Antibody Fv mutants against an HTH HARE-type domain

The target was the HTH HARE-type domain-containing protein from Actinomycetes: MPMPPPKASTEGPRDRQVFHEMGQIVRALEARGPQPVDELRSLVGADFWEGDRFESALAFAIADGLVHRGPGGVISPSG

Starting Fv, numbered sequentially along each chain: VH: QVQLVQSGAEVKKPGASVKVSCKASGYDIEYYSMNWMRQAPGQGLEWMGWINLLVDKITYADKFQGRVTFTLDTSISTAYMELSRLRSDDTAVYYCARAETNGRKVKNFLIWGQGTLVTVSS VL: DVVMTQSPLSLPVTLGQPASISCRSSQSSVDDDAYTSLHWYLQKPGQSPQLLIYEVSNRLSGVPDRFSGSGSGTDFTLKISRVEAEDVGVYYCMQRYRSSLTFGQGTKLEIK

The two are predicted to dock like this:
Amino acid sequence: MPMPPPKASTEGPRDRQVFHEMGQIVRALEARGPQPVDELRSLVGADFWEGDRFESALAFAIADGLVHRGPGGVISPSG
Amino acid sequence: QVQLVQSGAEVKKPGASVKVSCKASGYDIEYYSMNWMRQAPGQGLEWMGWINLLVDKITYADKFQGRVTFTLDTSISTAYMELSRLRSDDTAVYYCARAETNGRKVKNFLIWGQGTLVTVSS
Amino acid sequence: DVVMTQSPLSLPVTLGQPASISCRSSQSSVDDDAYTSLHWYLQKPGQSPQLLIYEVSNRLSGVPDRFSGSGSGTDFTLKISRVEAEDVGVYYCMQRYRSSLTFGQGTKLEIK
């Protein structure tokens, strides 16, 4: 008896948390324009995030080309 | 375990369209970018663009702008690439691929589909 | 648009000898993350590409330490200290610049 395929939306809580965190970063930059990394951390409230969550979410947002790190380490939306 | 499985090989005539599917398992497709590449026989890899539902953004590489369309059907965990007005030089293996992140480093691209051969011939 | 230029395009090597592959970007690295956005792939005959080196110099788990990546600005290098038979295939560099990605033309490594 074949098993039905898994539903597309059954990814674990960590995946949804990263998605939410990336969204906060992108929205903050769209609202406020380019930011140094430390200012961006403050804008999204990342001092209250567990461990390296901010750095991971930022890395993934950069990897997807949603944001980029420009001269002097300023983070900007990629358009 | 994250996996991308693509649709089977296709043969098309010039002027037709082709729609290649890429079914994801092991993760939620709507939260990650899906990238598309192709490779003509004996040639190098070529990036075609990506789709990301996080910010409702699609980027097509300039060469394919106006001929390629990326879509996602999240209800069946499947990404699609449709290429229209096919020419013989569109004969290639088409790949879907996804990045993986581990901490602060990004592995582009760790997860690839197996490839789909599209042959365009008269 | 960024152009990634690899050299050489064909690289015949004797087993056990070193190999070096260059990759040059046409775009000046104006973004800080462009320096770290360079990746290397090996495509063995009949296979999908596989990641070897991510972010200039980081070996993927399982990649032998005879592979090393280096570079900065527009010039990047992949080195193999001692070529083995399993290293045969086509090597690609790839750079992400903002939302776009570009592969080099490929370097075909063969045992002579």

All structures here were modelled, so every binding effect is a prediction rather than a measurement.

VH Y31E/W50Y with VL D33Y was predicted to bind worse than the start. VH Y31 had hydrogen-bonded to target R16 and lain against F19, VH W50 had covered target L66, and VL D33 had met target I62 and R69. The mutant had no reliable pose, leaving its contacts unknown.

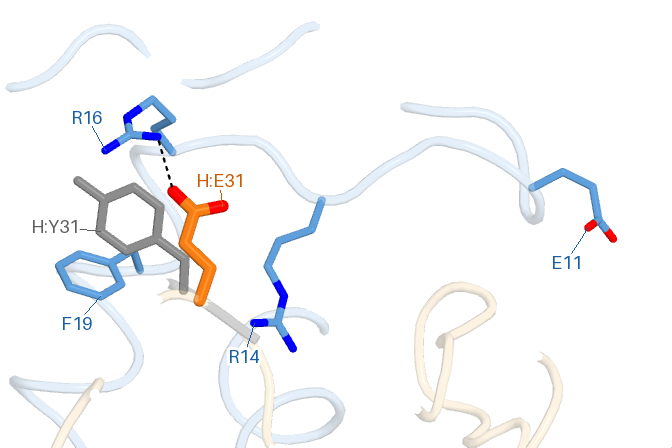
VH Y31E, old side chain gray and new orange, with target E11, R14, R16 and F19 in blue. Throughout, dashed lines are the polar contacts of just the one model drawn; the description keeps to bonds found in a majority of the models.

VH Y32L/K57H with VL D31N came out far behind in the prediction. Leucine could not supply the hydrogen bond from VH Y32 to target D15. VH K57 had grazed the target's C-terminus and VL D31 had touched target G70, but the new pose was too uncertain to interpret.

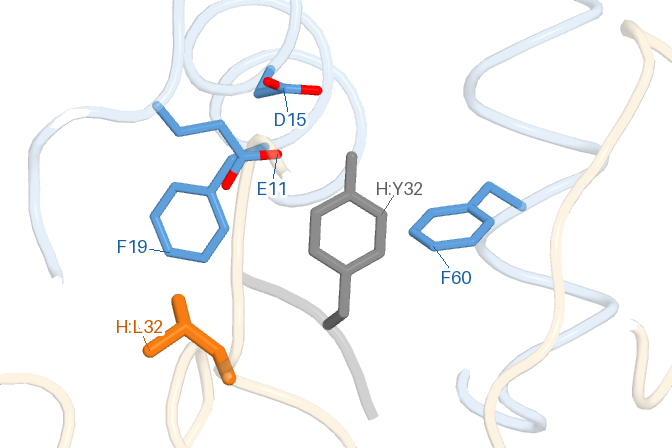
VH Y32L overlaid on the earlier pose, near target E11, D15, F19 and F60.

VH Y31F/W50E with VL D31S was strongly disfavored by the calculation. VH F31 lacked tyrosine's hydroxyl, and VH E50 put a charge where tryptophan had covered hydrophobic target L66. Either could have been costly, though no dependable pose emerged.

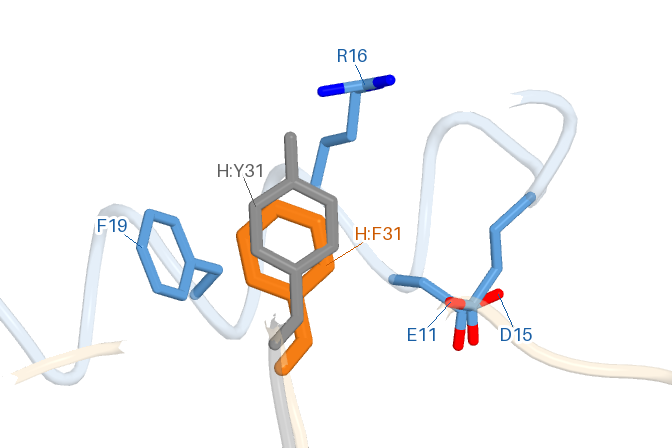
VH Y31F overlaid on the earlier pose, near target E11, D15, R16 and F19.

With VH K57M/R104F/V106I, the modelled interaction got much weaker. Phenylalanine could not keep the salt bridge from VH R104 to target D52, and isoleucine added bulk where VH V106 had met target A63. The mutant could not be placed reliably.

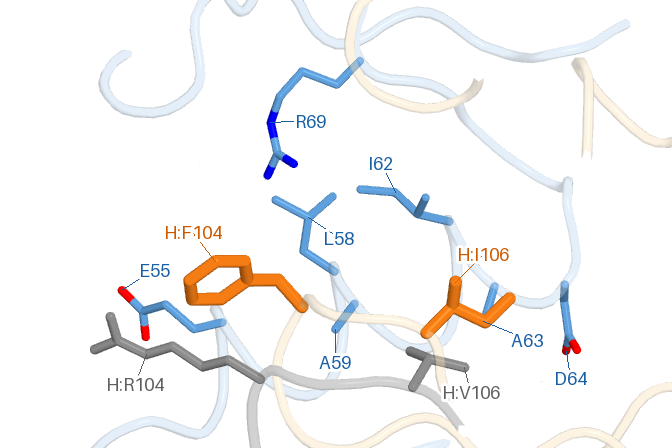
VH R104F/V106I overlaid on the earlier pose, near target E55, A59, I62 and A63.

VH N108A with VL D32I was less likely to bind, by the model. VH N108 had only brushed target A63, while VL D32 had rested against target R69 and P71. Losing an acid beside arginine may have hurt, but the new contacts were unresolved.

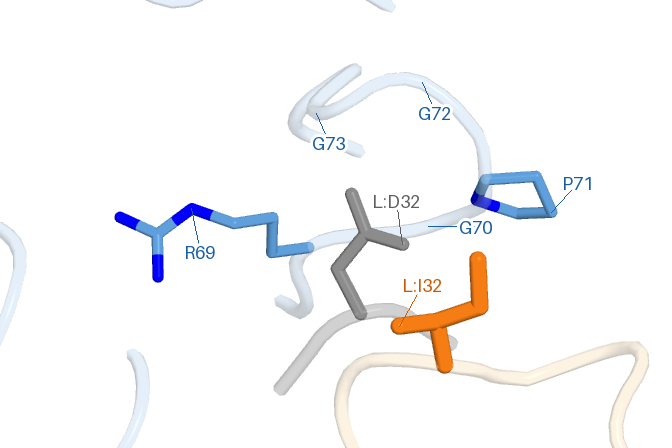
VL D32I overlaid on the earlier pose, near target R69 through G73.

VH S33T/V55L/V106S came out behind in the prediction. The original residues had lain by target D64, V26 and A63, respectively. Serine would offer target A63 less nonpolar surface than valine, although without a trustworthy pose the cause stayed open.

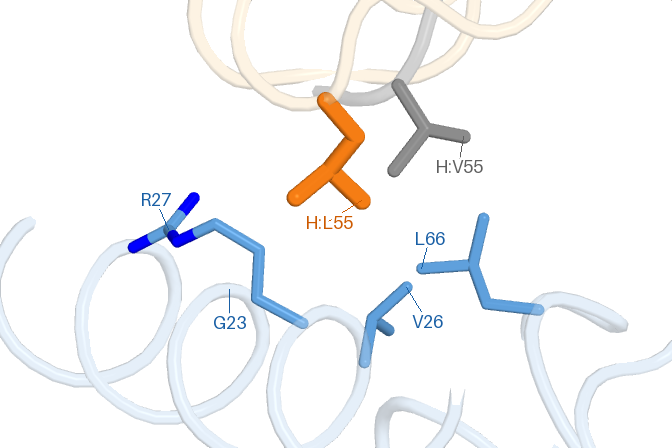
VH V55L with target G23, V26, R27 and L66.

VH S33E/T101L was predicted to bind far worse. VH S33 had sat near target D64, which might repel glutamate, and VH T101 had leaned on target F60, where leucine might crowd. No reliable pose was available to check either idea.

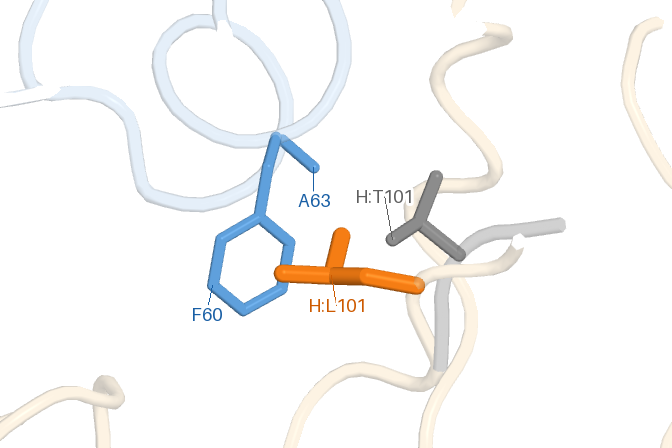
VH T101L overlaid on the earlier pose, near target F60 and A63.

VH D28Q/R104M left predicted binding about unchanged, and the start remained the best design so far. VH Q28 lost the backbone hydrogen bond to target E11, and VH M104 kept contact with target E55 but lost the D52 salt bridge. The pose shifted, and new contacts from VH Y31 to target R14 and D15 perhaps compensated.

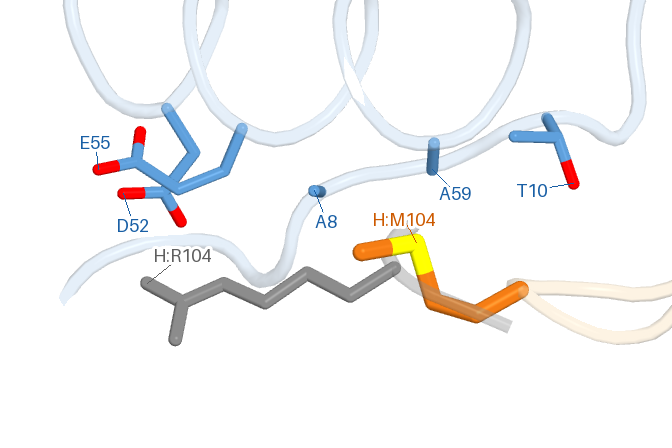
VH R104M with target A8, T10, D52, E55 and A59.

VH I58T with VL D31Y/S99A came out ahead in the prediction and became the best design so far. VL Y31 traded target G70 for P71, whose ring can suit an aromatic partner. VL A99 lightly touched target G65 and S78, and VH position 58 still made no steady contact. As the pose shifted, VH Y31 again gained target R14 and D15. No single mutation could be credited.

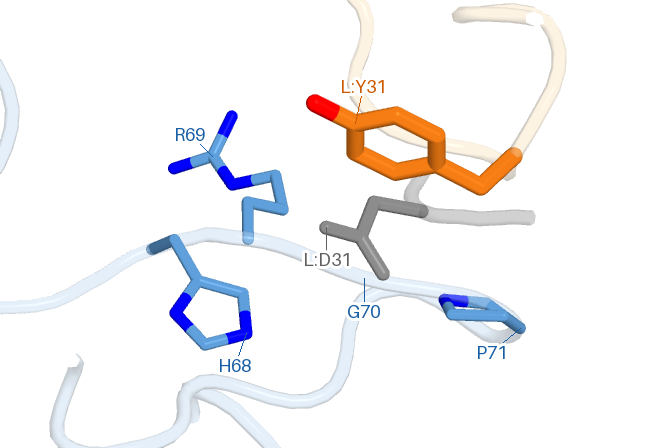
VL D31Y with target H68, R69, G70 and P71.

Adding VH N102D and VL S37N made the modelled interaction stronger, and both were carried forward. VH D102 gave up a hydrogen bond to the backbone of target S9, and VL N37 newly grazed target I62, which hardly explained the gain. It may have arisen elsewhere: VH K57 bonded to the backbone of target G79, the VL V30 backbone bonded to target H68, and VH T101 reached target A59.

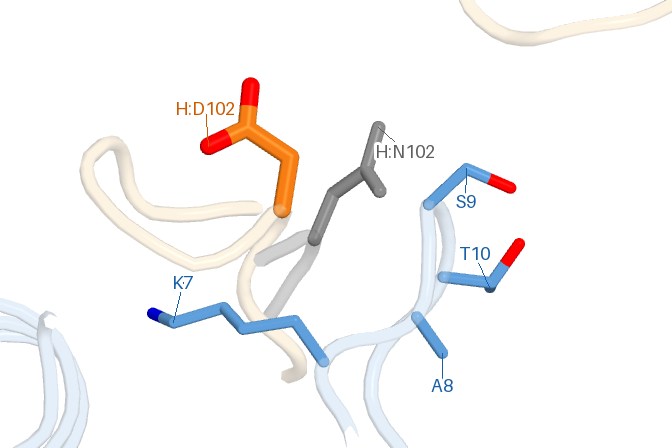
VH N102D with target K7, A8, S9 and T10.

VH K57S/A99K fell far behind this new best design so far in the prediction. VH S57 lost the bond to target G79. VH A99 had nestled against target A63; lysine hydrogen-bonded to that residue's backbone instead, but the pose shifted and VH contacts with target A59 and I62 were lost. The long, charged side chain may have fitted poorly against the helix.

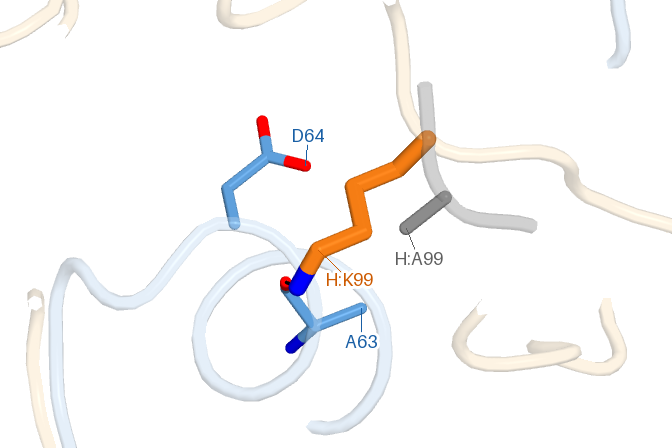
VH A99K with target A63 and D64.

VH K57S/V106I was disfavored by the calculation. The bond to target G79 disappeared again, and VH I106 touched target A59 and I62 instead of I62 and A63. VL also lost hydrogen bonds to target H68 and R69, suggesting that the disturbance spread across the interface.

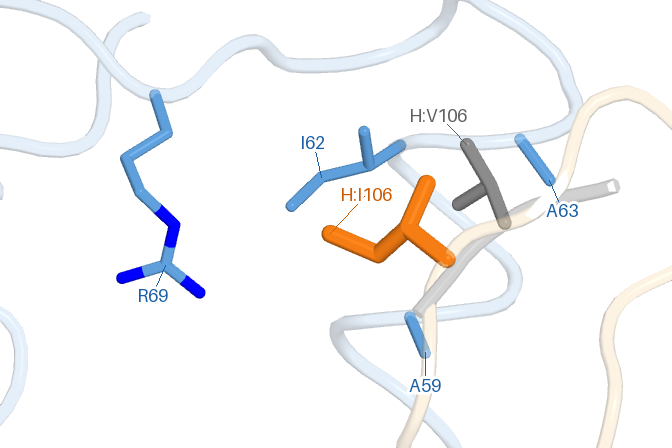
VH V106I with target A59, I62, A63 and R69.

For VH E100N/G103N with VL A99H, the modelled interaction got weaker. VH N100 and VL H99 turned glancing contacts with target E11 and S78 into closer ones, while VH N103 lost glycine's light touch on the target helix. Lost VL hydrogen bonds to target H68 and R69 possibly outweighed the gains.

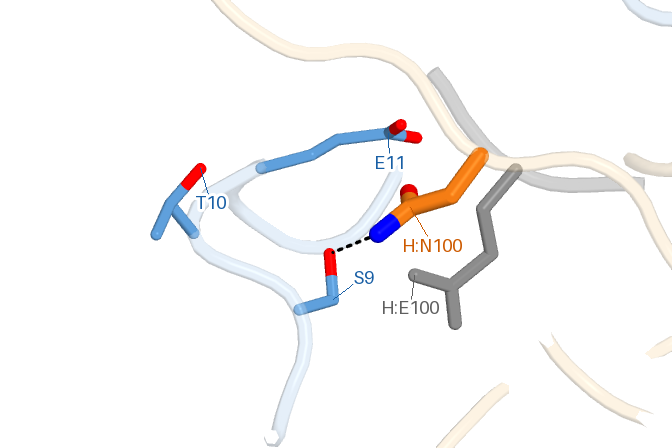
VH E100N with target S9, T10 and E11.

VH Y31D/T58I/T101H was much less likely to bind, by the model. VH D31 formed a salt bridge with target R16 and still met F19, but let go of R14 and D15. VH H101 kept target F60 while losing A59 and E11, VH I58 made no steady contact, and the pose shifted. A charge pair may have been a poor substitute for tyrosine's broad surface.

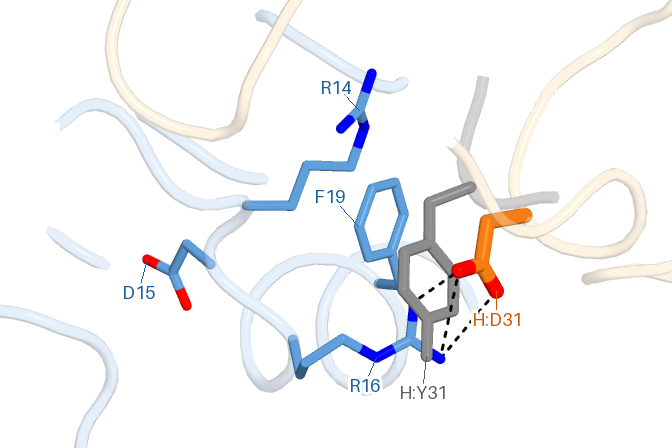
VH Y31D with target R14, D15, R16 and F19.

VH V106G with VL A99T was predicted to bind far worse. Glycine gave up valine's contacts with target I62 and A63, probably leaving that hydrophobic patch uncovered. VL T99 pressed more closely on target S78, but the VL hydrogen bonds to target H68 and R69 were lost.

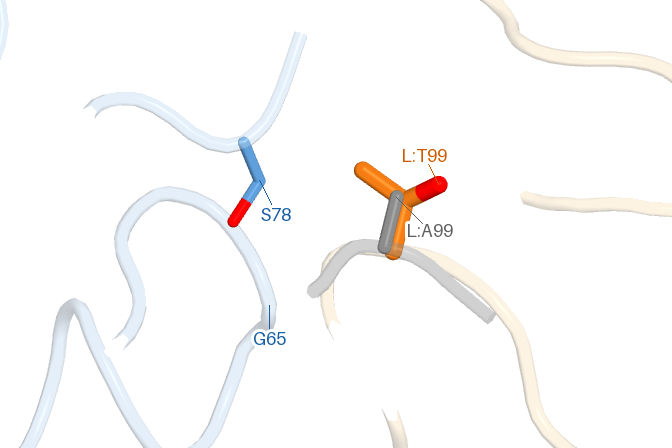
VL A99T with target G65 and S78.

VH T101R with VL Y31D/A34G came out behind in the prediction. VH R101 kept target F60 but exchanged E11 and A59 for a salt bridge to D64. VL D31 left target H68 to pair with R69, and VL position 34 stayed out of steady contact. The pose shifted and VH Y31 and Y32 lost their bonds to target R14, perhaps costing more than the new pairs returned.

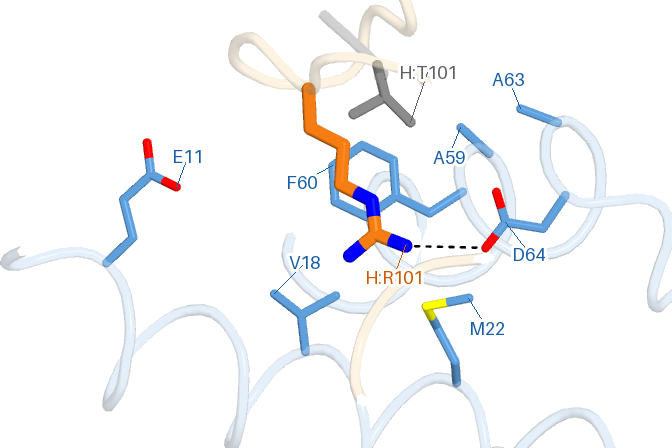
VH T101R with target E11, A59, F60, A63 and D64.

The best design overall carried VH I58T/N102D and VL D31Y/S37N/S99A, had a confidently modelled interface, and was predicted to bind far better than the start: VH: QVQLVQSGAEVKKPGASVKVSCKASGYDIEYYSMNWMRQAPGQGLEWMGWINLLVDKTTYADKFQGRVTFTLDTSISTAYMELSRLRSDDTAVYYCARAETDGRKVKNFLIWGQGTLVTVSS VL: DVVMTQSPLSLPVTLGQPASISCRSSQSSVYDDAYTNLHWYLQKPGQSPQLLIYEVSNRLSGVPDRFSGSGSGTDFTLKISRVEAEDVGVYYCMQRYRASLTFGQGTKLEIK

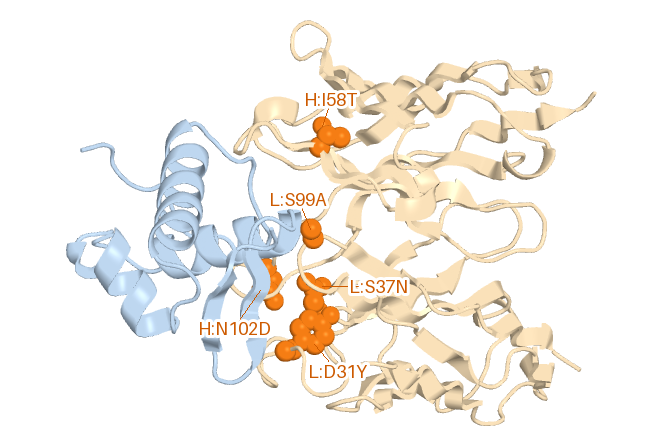
The final complex, target pale blue and binder pale orange, with side chains that differ from the start as orange spheres.

Because mutations always came in groups, preferences at single positions remained inferences. The predictions favored tyrosines at VH 31 and 32 against the target stretch from R14 to F19, and hydrophobic VH W50, L54 and V55 around target L66. Along the target helix from A59 to D64, they favored compact side chains: VH S33 and N52 for hydrogen bonds, and VH A99, T101 and V106 for a close fit. Valine at VH 106 fared better than both larger and smaller replacements.

Toward the target's C-terminus, the favored design set aromatic VL Y31 against target H68 and acidic VL D32 against target R69, while the long, basic VL R98 and VH K57 reached target S76 to G79. The predictions argued against adding bulk or charge at VH 33, 99 and 101, trading tyrosine contacts for salt bridges, and disturbing the VL backbone hydrogen bonds to target H68 and R69.